Target, the heme-degrading monooxygenase HmoA from Pseudomonadota: MIATIWRFRVRPEMATEFARAYGPRGDWVHLFERAPGYAGTELLKLHGEPATWLTIDRWQSEAHYAHAKASLADEYAALDRRCEAYTYDETWLGLHTVID

Starting binder, a nanobody (VHH): EVQLVESGGGLVQPGGSLRLSCAASGFNFSSRQMSWVRQAPGKGLEWVATITSREGSTDYVDSVKGRFTISRDNAKKSLYLQMNSLRAEDTAVYYCARLGFGGPDFHYRGQGTLVTVSS

Predicted structure:
């Protein structure tokens, strides 16, 4: 199992919309769950930094993740464009191996 | 539409310097982590350097550390790579890339600029 982690800085006036779109029942989950091997998303809010949020997206393997990138690319780009208004910083924190 | 346009490549002698530029449009440049990647003749793409959008934190592949500097100007929507002490192995097409879909997303890169390091 692998995980990819994103850090976001969210515009205060868009926090509700961001949480809805990026949450475990949101638009990103609905997109990713269409690809084989998707294993869920966690949305985390950083204590003491109200604008800072993390997502942790899990995939069964790097191969599943690579196939999802290819098959979902256009829909990902469209959703990403719609979500640009919610954030003022988006930082990828890397691909991780989940340790049991 | 996301557009990235690289410039500043050329022919340079070993030990020389070049400064690459990338003009960005069609997205919120100041909110996005950006990278330089390169492709040497007959090789795959290699990540070179990354810069975060707000803190300006940088990271580099070991082979260019101390020689290359990535920088950005968010007001001009521009990304830069200062390349010093160039070596023959730095010969490649250099691409400006935006991160997306959980990493360097090569679908969001420009057409590249050729750097040739030769005597």

The site had a helical side, including target F32, Y65, K69, Y76, D80 and E84, and a strand side, mainly target Y88 to W92. The binder's CDR1 and CDR2 lay along the strand, while CDR3 reached toward the helices. Numbering is sequential along each chain and follows no antibody scheme. All structures and effects on binding described here were predicted by a model, not measured in a laboratory.

Round 1 tested S31A in CDR1, where the serine rested against target Y88 and shared a backbone hydrogen bond with target E90. The replacement was predicted to be harmless, and the starting design remained the current lead. Alanine kept both contacts, suggesting that the hydroxyl was dispensable. Elsewhere, binder E55 lost its salt bridges to target R7 and R9, and binder F101 its hydrogen bond to target Y65, at no evident cost.

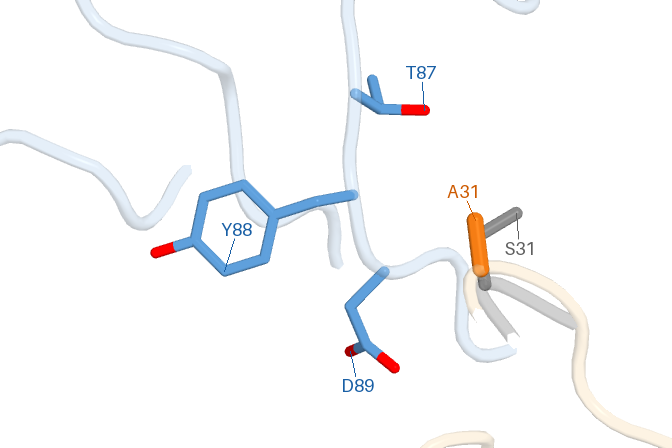
S31A beside target T87, Y88 and D89, with the old side chain in gray, the new one in orange and target residues in blue. Here and below, any dashes link polar atoms that lie close in one sampled model; the text counts only contacts that most of the models share.

Round 2 made F101V in CDR3. The phenylalanine sat among target F32, Y65, A68, K69, L72 and Y76, with its backbone hydrogen-bonded to the tyrosines. The variant ranked far lower and could not be placed reliably on the target. Valine was probably too short to fill this largely hydrophobic pocket.

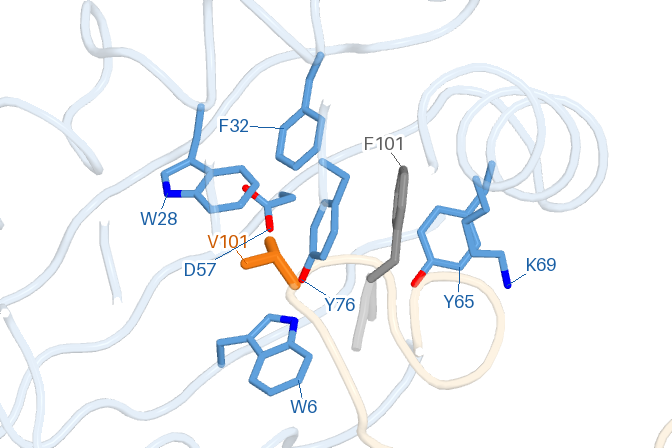
F101V with target residues including F32, Y65, K69 and Y76.

In round 3, R54Y replaced a CDR2 arginine that lay against target Y88 and D89. Predicted binding was about unchanged, so arginine stayed. Tyrosine kept the packing and added a backbone hydrogen bond to target D89, which suggested that the positive charge was not essential here.

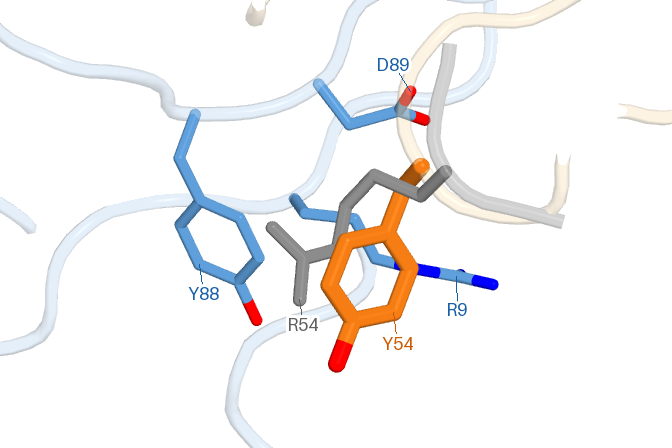
R54Y near target R9, Y88 and D89.

Round 4 paired F101D, at the pocket among the helices, with G103W, at a CDR3 glycine that only grazed target Y65 and W92. Together they were predicted to weaken binding greatly, and no dependable pose emerged. Burying a carboxylate in place of an aromatic ring is usually costly, but the two effects could not be separated.

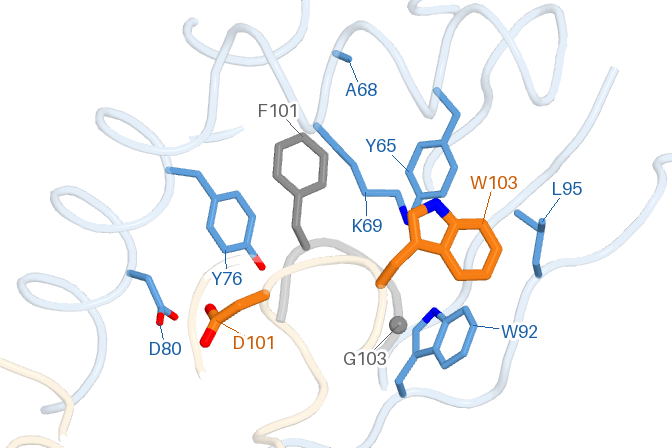
F101D and G103W laid onto the earlier design's pose, with target residues including Y65, K69, Y76 and W92.

Round 5 tried S53N at a CDR2 serine that hydrogen-bonded to target D89. It ranked worse than the current lead. Its position on the target was too uncertain for contacts to be read, though asparagine may have been too large for the space beside the strand.

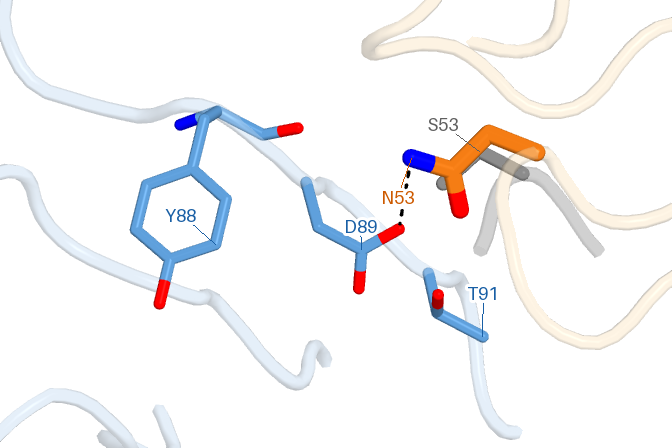
S53N near target Y88, D89 and T91.

Round 6 combined S31R and Q33G in CDR1. The serine contacted target Y88 and E90, while the glutamine leaned on target T91 and hydrogen-bonded to the backbone of target W92. The pair was far inferior by the score and gave no trustworthy pose. Losing the glutamine's contacts or crowding the strand with arginine could each have been responsible.

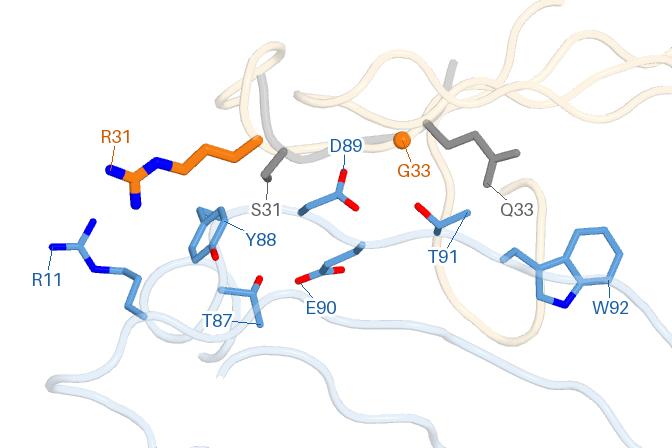
S31R and Q33G with target R11 and T87 through W92.

Round 7 introduced G100F at a CDR3 glycine that made only glancing contact with target W6 and Y76. This was predicted to strengthen binding greatly, and the variant became the current lead. The new ring lay against target A73, Y76 and A77. It likely covered a nonpolar patch of helix that glycine had left open, extending the hydrophobic contact of neighbouring binder F101.

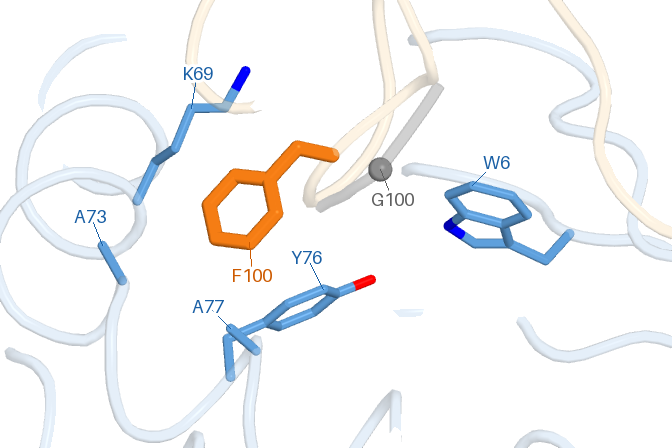
G100F with target W6, K69, A73, Y76 and A77.

Round 8 applied R32N and G103W. The CDR1 arginine formed salt bridges with target D80, E84 and E90, and the glycine just brushed target W92. The result ranked far below the current lead. Tryptophan packed against target W92 and binder S31 gained a hydrogen bond to the backbone of target Y88, but asparagine scarcely reached target E84 and E90. Binder F101 also lost contact with target L72, and binder G102 its backbone hydrogen bond to target K69. The cost may have come from the uncovered acidic patch, a displaced CDR3 or both.

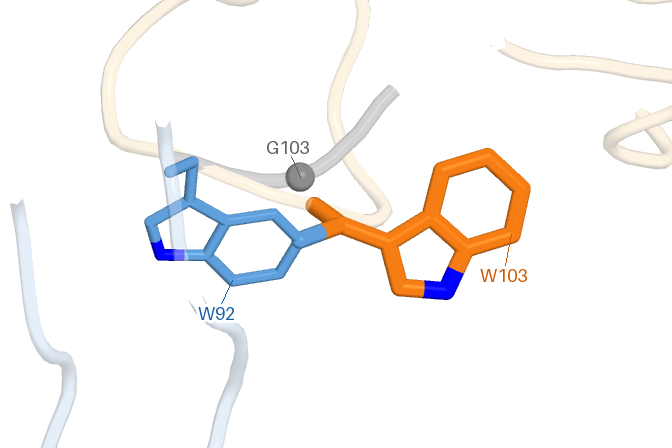
G103W beside target W92.

In round 9, F101E replaced the binder ring enclosed by target F32, Y65, L72, Y76 and their neighbours. It was predicted to be very harmful, and the binding mode was left uncertain. Glutamate reaches farther than valine, but its charge probably suited the nonpolar pocket poorly.

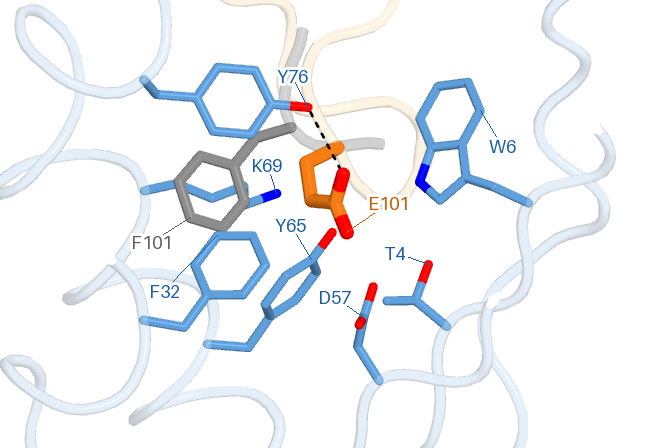
F101E with target residues including W6, F32, Y65 and Y76.

Round 10 made L99I and P104Y in CDR3. The leucine rested on target W92, which the proline touched only lightly. The variant ranked higher, and both replacements were carried forward. Isoleucine contacted target W6 as well as W92, tyrosine settled against W92, and binder Q33 gained a backbone hydrogen bond with the backbone of target E90. Closer packing around the tryptophans was a plausible cause, though neither replacement was tested alone.

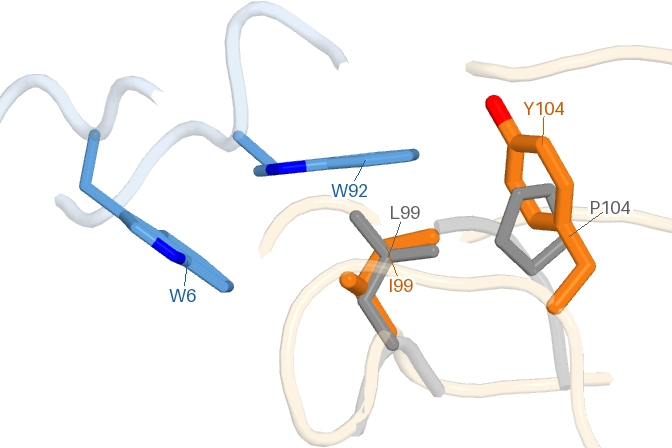
L99I and P104Y with target W6 and W92.

Round 11 tested S31A in this new background, where the serine still met target Y88 and E90. The ranking hardly moved, and serine was retained. Alanine preserved the packing and the backbone hydrogen bond, neither of which seemed to need a hydroxyl.

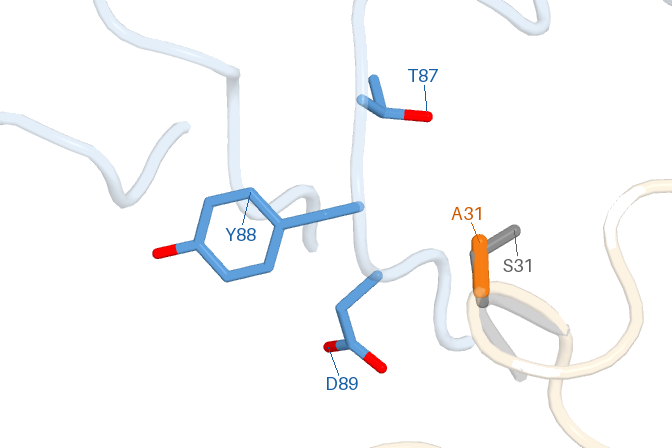
S31A with target T87, Y88 and D89.

Round 12 used S53A to replace the CDR2 serine that hydrogen-bonded to target D89. The variant was superior by the score and became the current lead. Alanine gave up that bond and made little contact with D89, so the contacts did not explain the gain. Taken with S53N, the result suggested that small size mattered more here than hydrogen bonding.

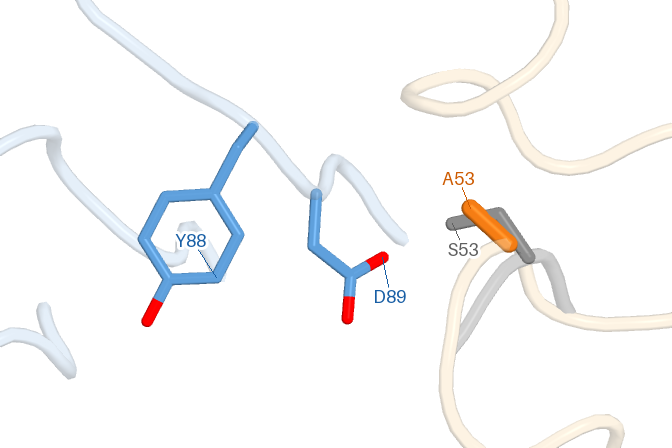
S53A beside target Y88 and D89.

Round 13 tried R32Y at the binder arginine that paired with target D80, E84 and E90. It was predicted to be neutral, and the current lead stood. Tyrosine lay across target E84 and E90, while binder F101 gained a backbone hydrogen bond to target Y76. These contacts may have offset the lost salt bridges, implying that a side chain long enough to cover the patch could do without a charge.

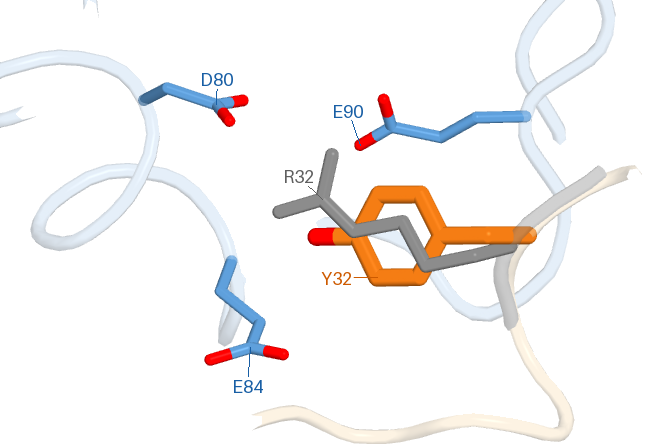
R32Y with target D80, E84 and E90.

Round 14 joined S30F in CDR1 with Y104W in CDR3. The serine skimmed target Y88, and the tyrosine by then had no consistent target contact. The pair was predicted to weaken binding. Phenylalanine likewise only skimmed Y88 and tryptophan found no lasting partner, so the contacts left the decline unexplained.

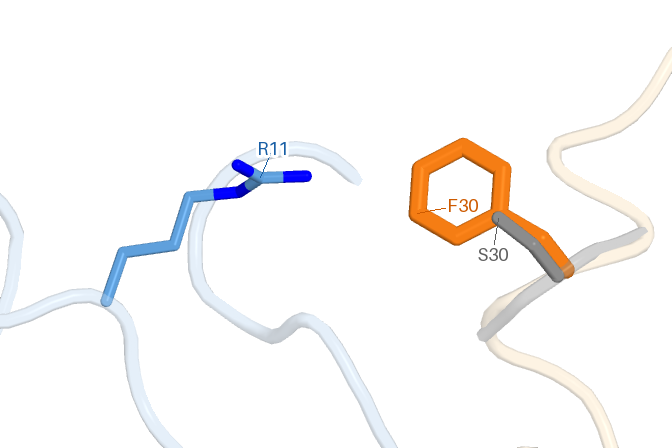
S30F near target R11.

Round 15 returned to S31A, with the serine again against target Y88 and backbone-bonded to target E90. The variant ranked level with the current lead and was not adopted. Both contacts survived, supporting the view that either small residue served here.

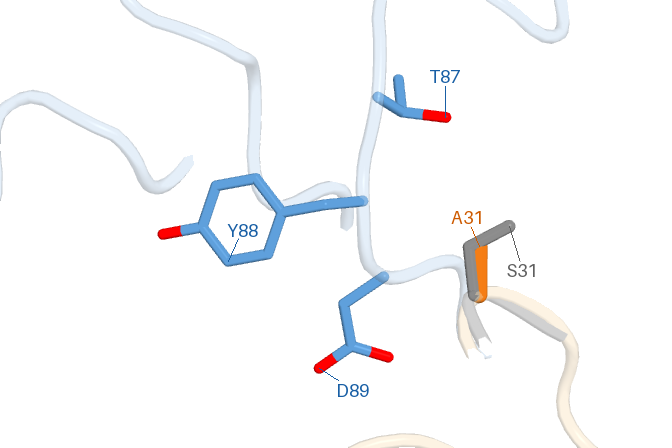
S31A alongside target T87, Y88 and D89.

In round 16, F100Y added a hydroxyl to the binder ring lying on target A73, Y76 and A77. It ranked lower. Tyrosine still packed against Y76 and A77 and hydrogen-bonded to the backbone of A73 and A77, but it no longer packed against A73, and binder R54 lost its packing with target Y88. The new bonds probably did not repay the cost of bringing a polar group onto this nonpolar patch.

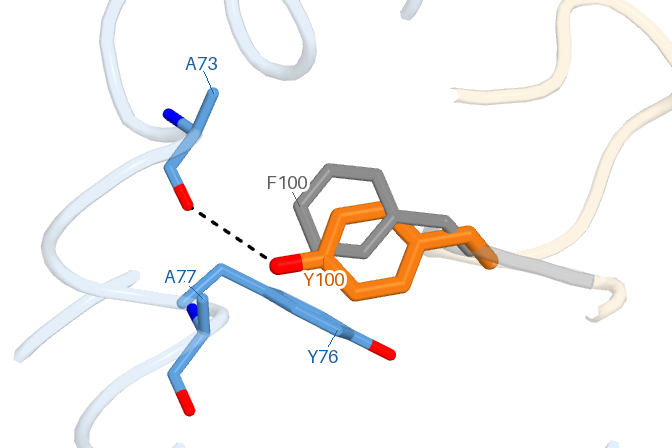
F100Y with target A73, Y76 and A77.

Round 17 made S57T at a CDR2 serine with no stable contact to the target. Predicted binding stayed much the same, and the replacement was not kept. Threonine did not engage the target either, as expected for a position outside the interface.

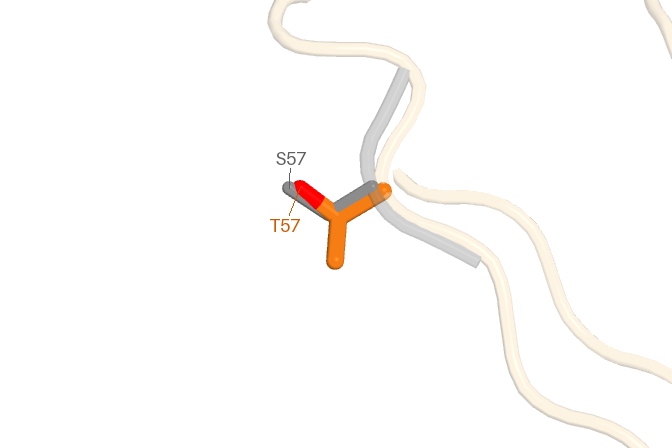
S57T, with no target residue close enough to be drawn.

Round 18 tested F100G, removing the binder ring from target A73, Y76 and A77. The reversion was predicted to be harmful. Glycine made only faint contact with target W6 and Y76, and new packing of binder R32 on target E90 and binder Y108 on target A77 did not compensate. This again pointed to the value of covering the helix with a ring.

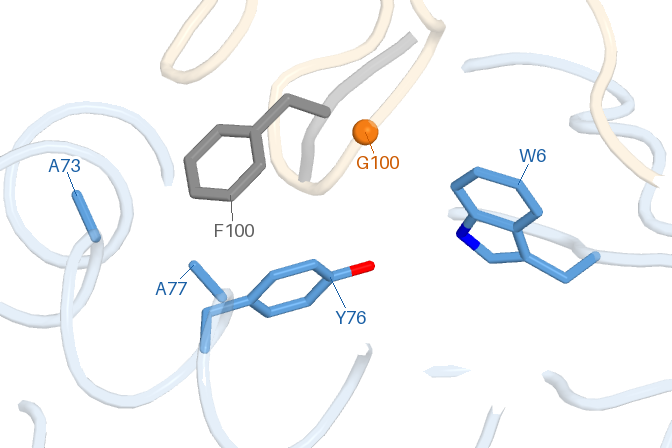
F100G with target W6, A73, Y76 and A77.

The best design overall came from round 12. It carried S53A, L99I, G100F and P104Y, ranked far higher than the start and had a confidently predicted interface.

Final sequence: EVQLVESGGGLVQPGGSLRLSCAASGFNFSSRQMSWVRQAPGKGLEWVATITAREGSTDYVDSVKGRFTISRDNAKKSLYLQMNSLRAEDTAVYYCARIFFGGYDFHYRGQGTLVTVSS

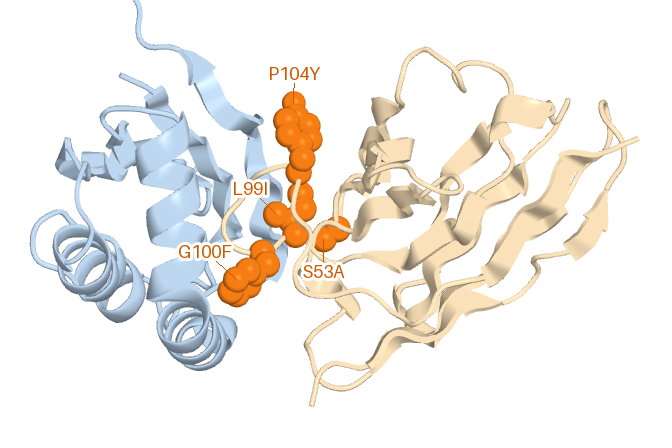
The whole final complex, with the target in pale blue, the binder in pale orange and the side chains that differ from the start as orange spheres.

Against HmoA, the predictions chiefly favored a hydrophobic CDR3. Binder F101 filled the pocket lined by target F32, Y65, A68, K69, L72 and Y76, and binder F100 covered target A73, Y76 and A77. Binder I99, against target W6 and W92, was favored together with Y104, although that tyrosine kept no steady contact in the final design.

Along the strand, the favored designs kept binder S31 and Q33 backbone-bonded to target E90, with Q33 also contacting target T91 and W92. Serine or alanine suited binder position 31, and alanine was preferred at 53. Arginine or tyrosine served at binder position 54, against target Y88 and D89, and at 32, over the acidic patch of target E84 and E90. Binder R98 formed a salt bridge with target D80 but was never varied.

The predictions disfavored a smaller or acidic residue at binder position 101, tyrosine or glycine at 100, and asparagine at 53. They also went against S31R with Q33G, R32N with G103W, and S30F with Y104W, each judged only as a pair. Added hydrogen bonds did not reliably raise the ranking, and the clearest predicted gain came from placing a nonpolar ring on uncovered nonpolar surface.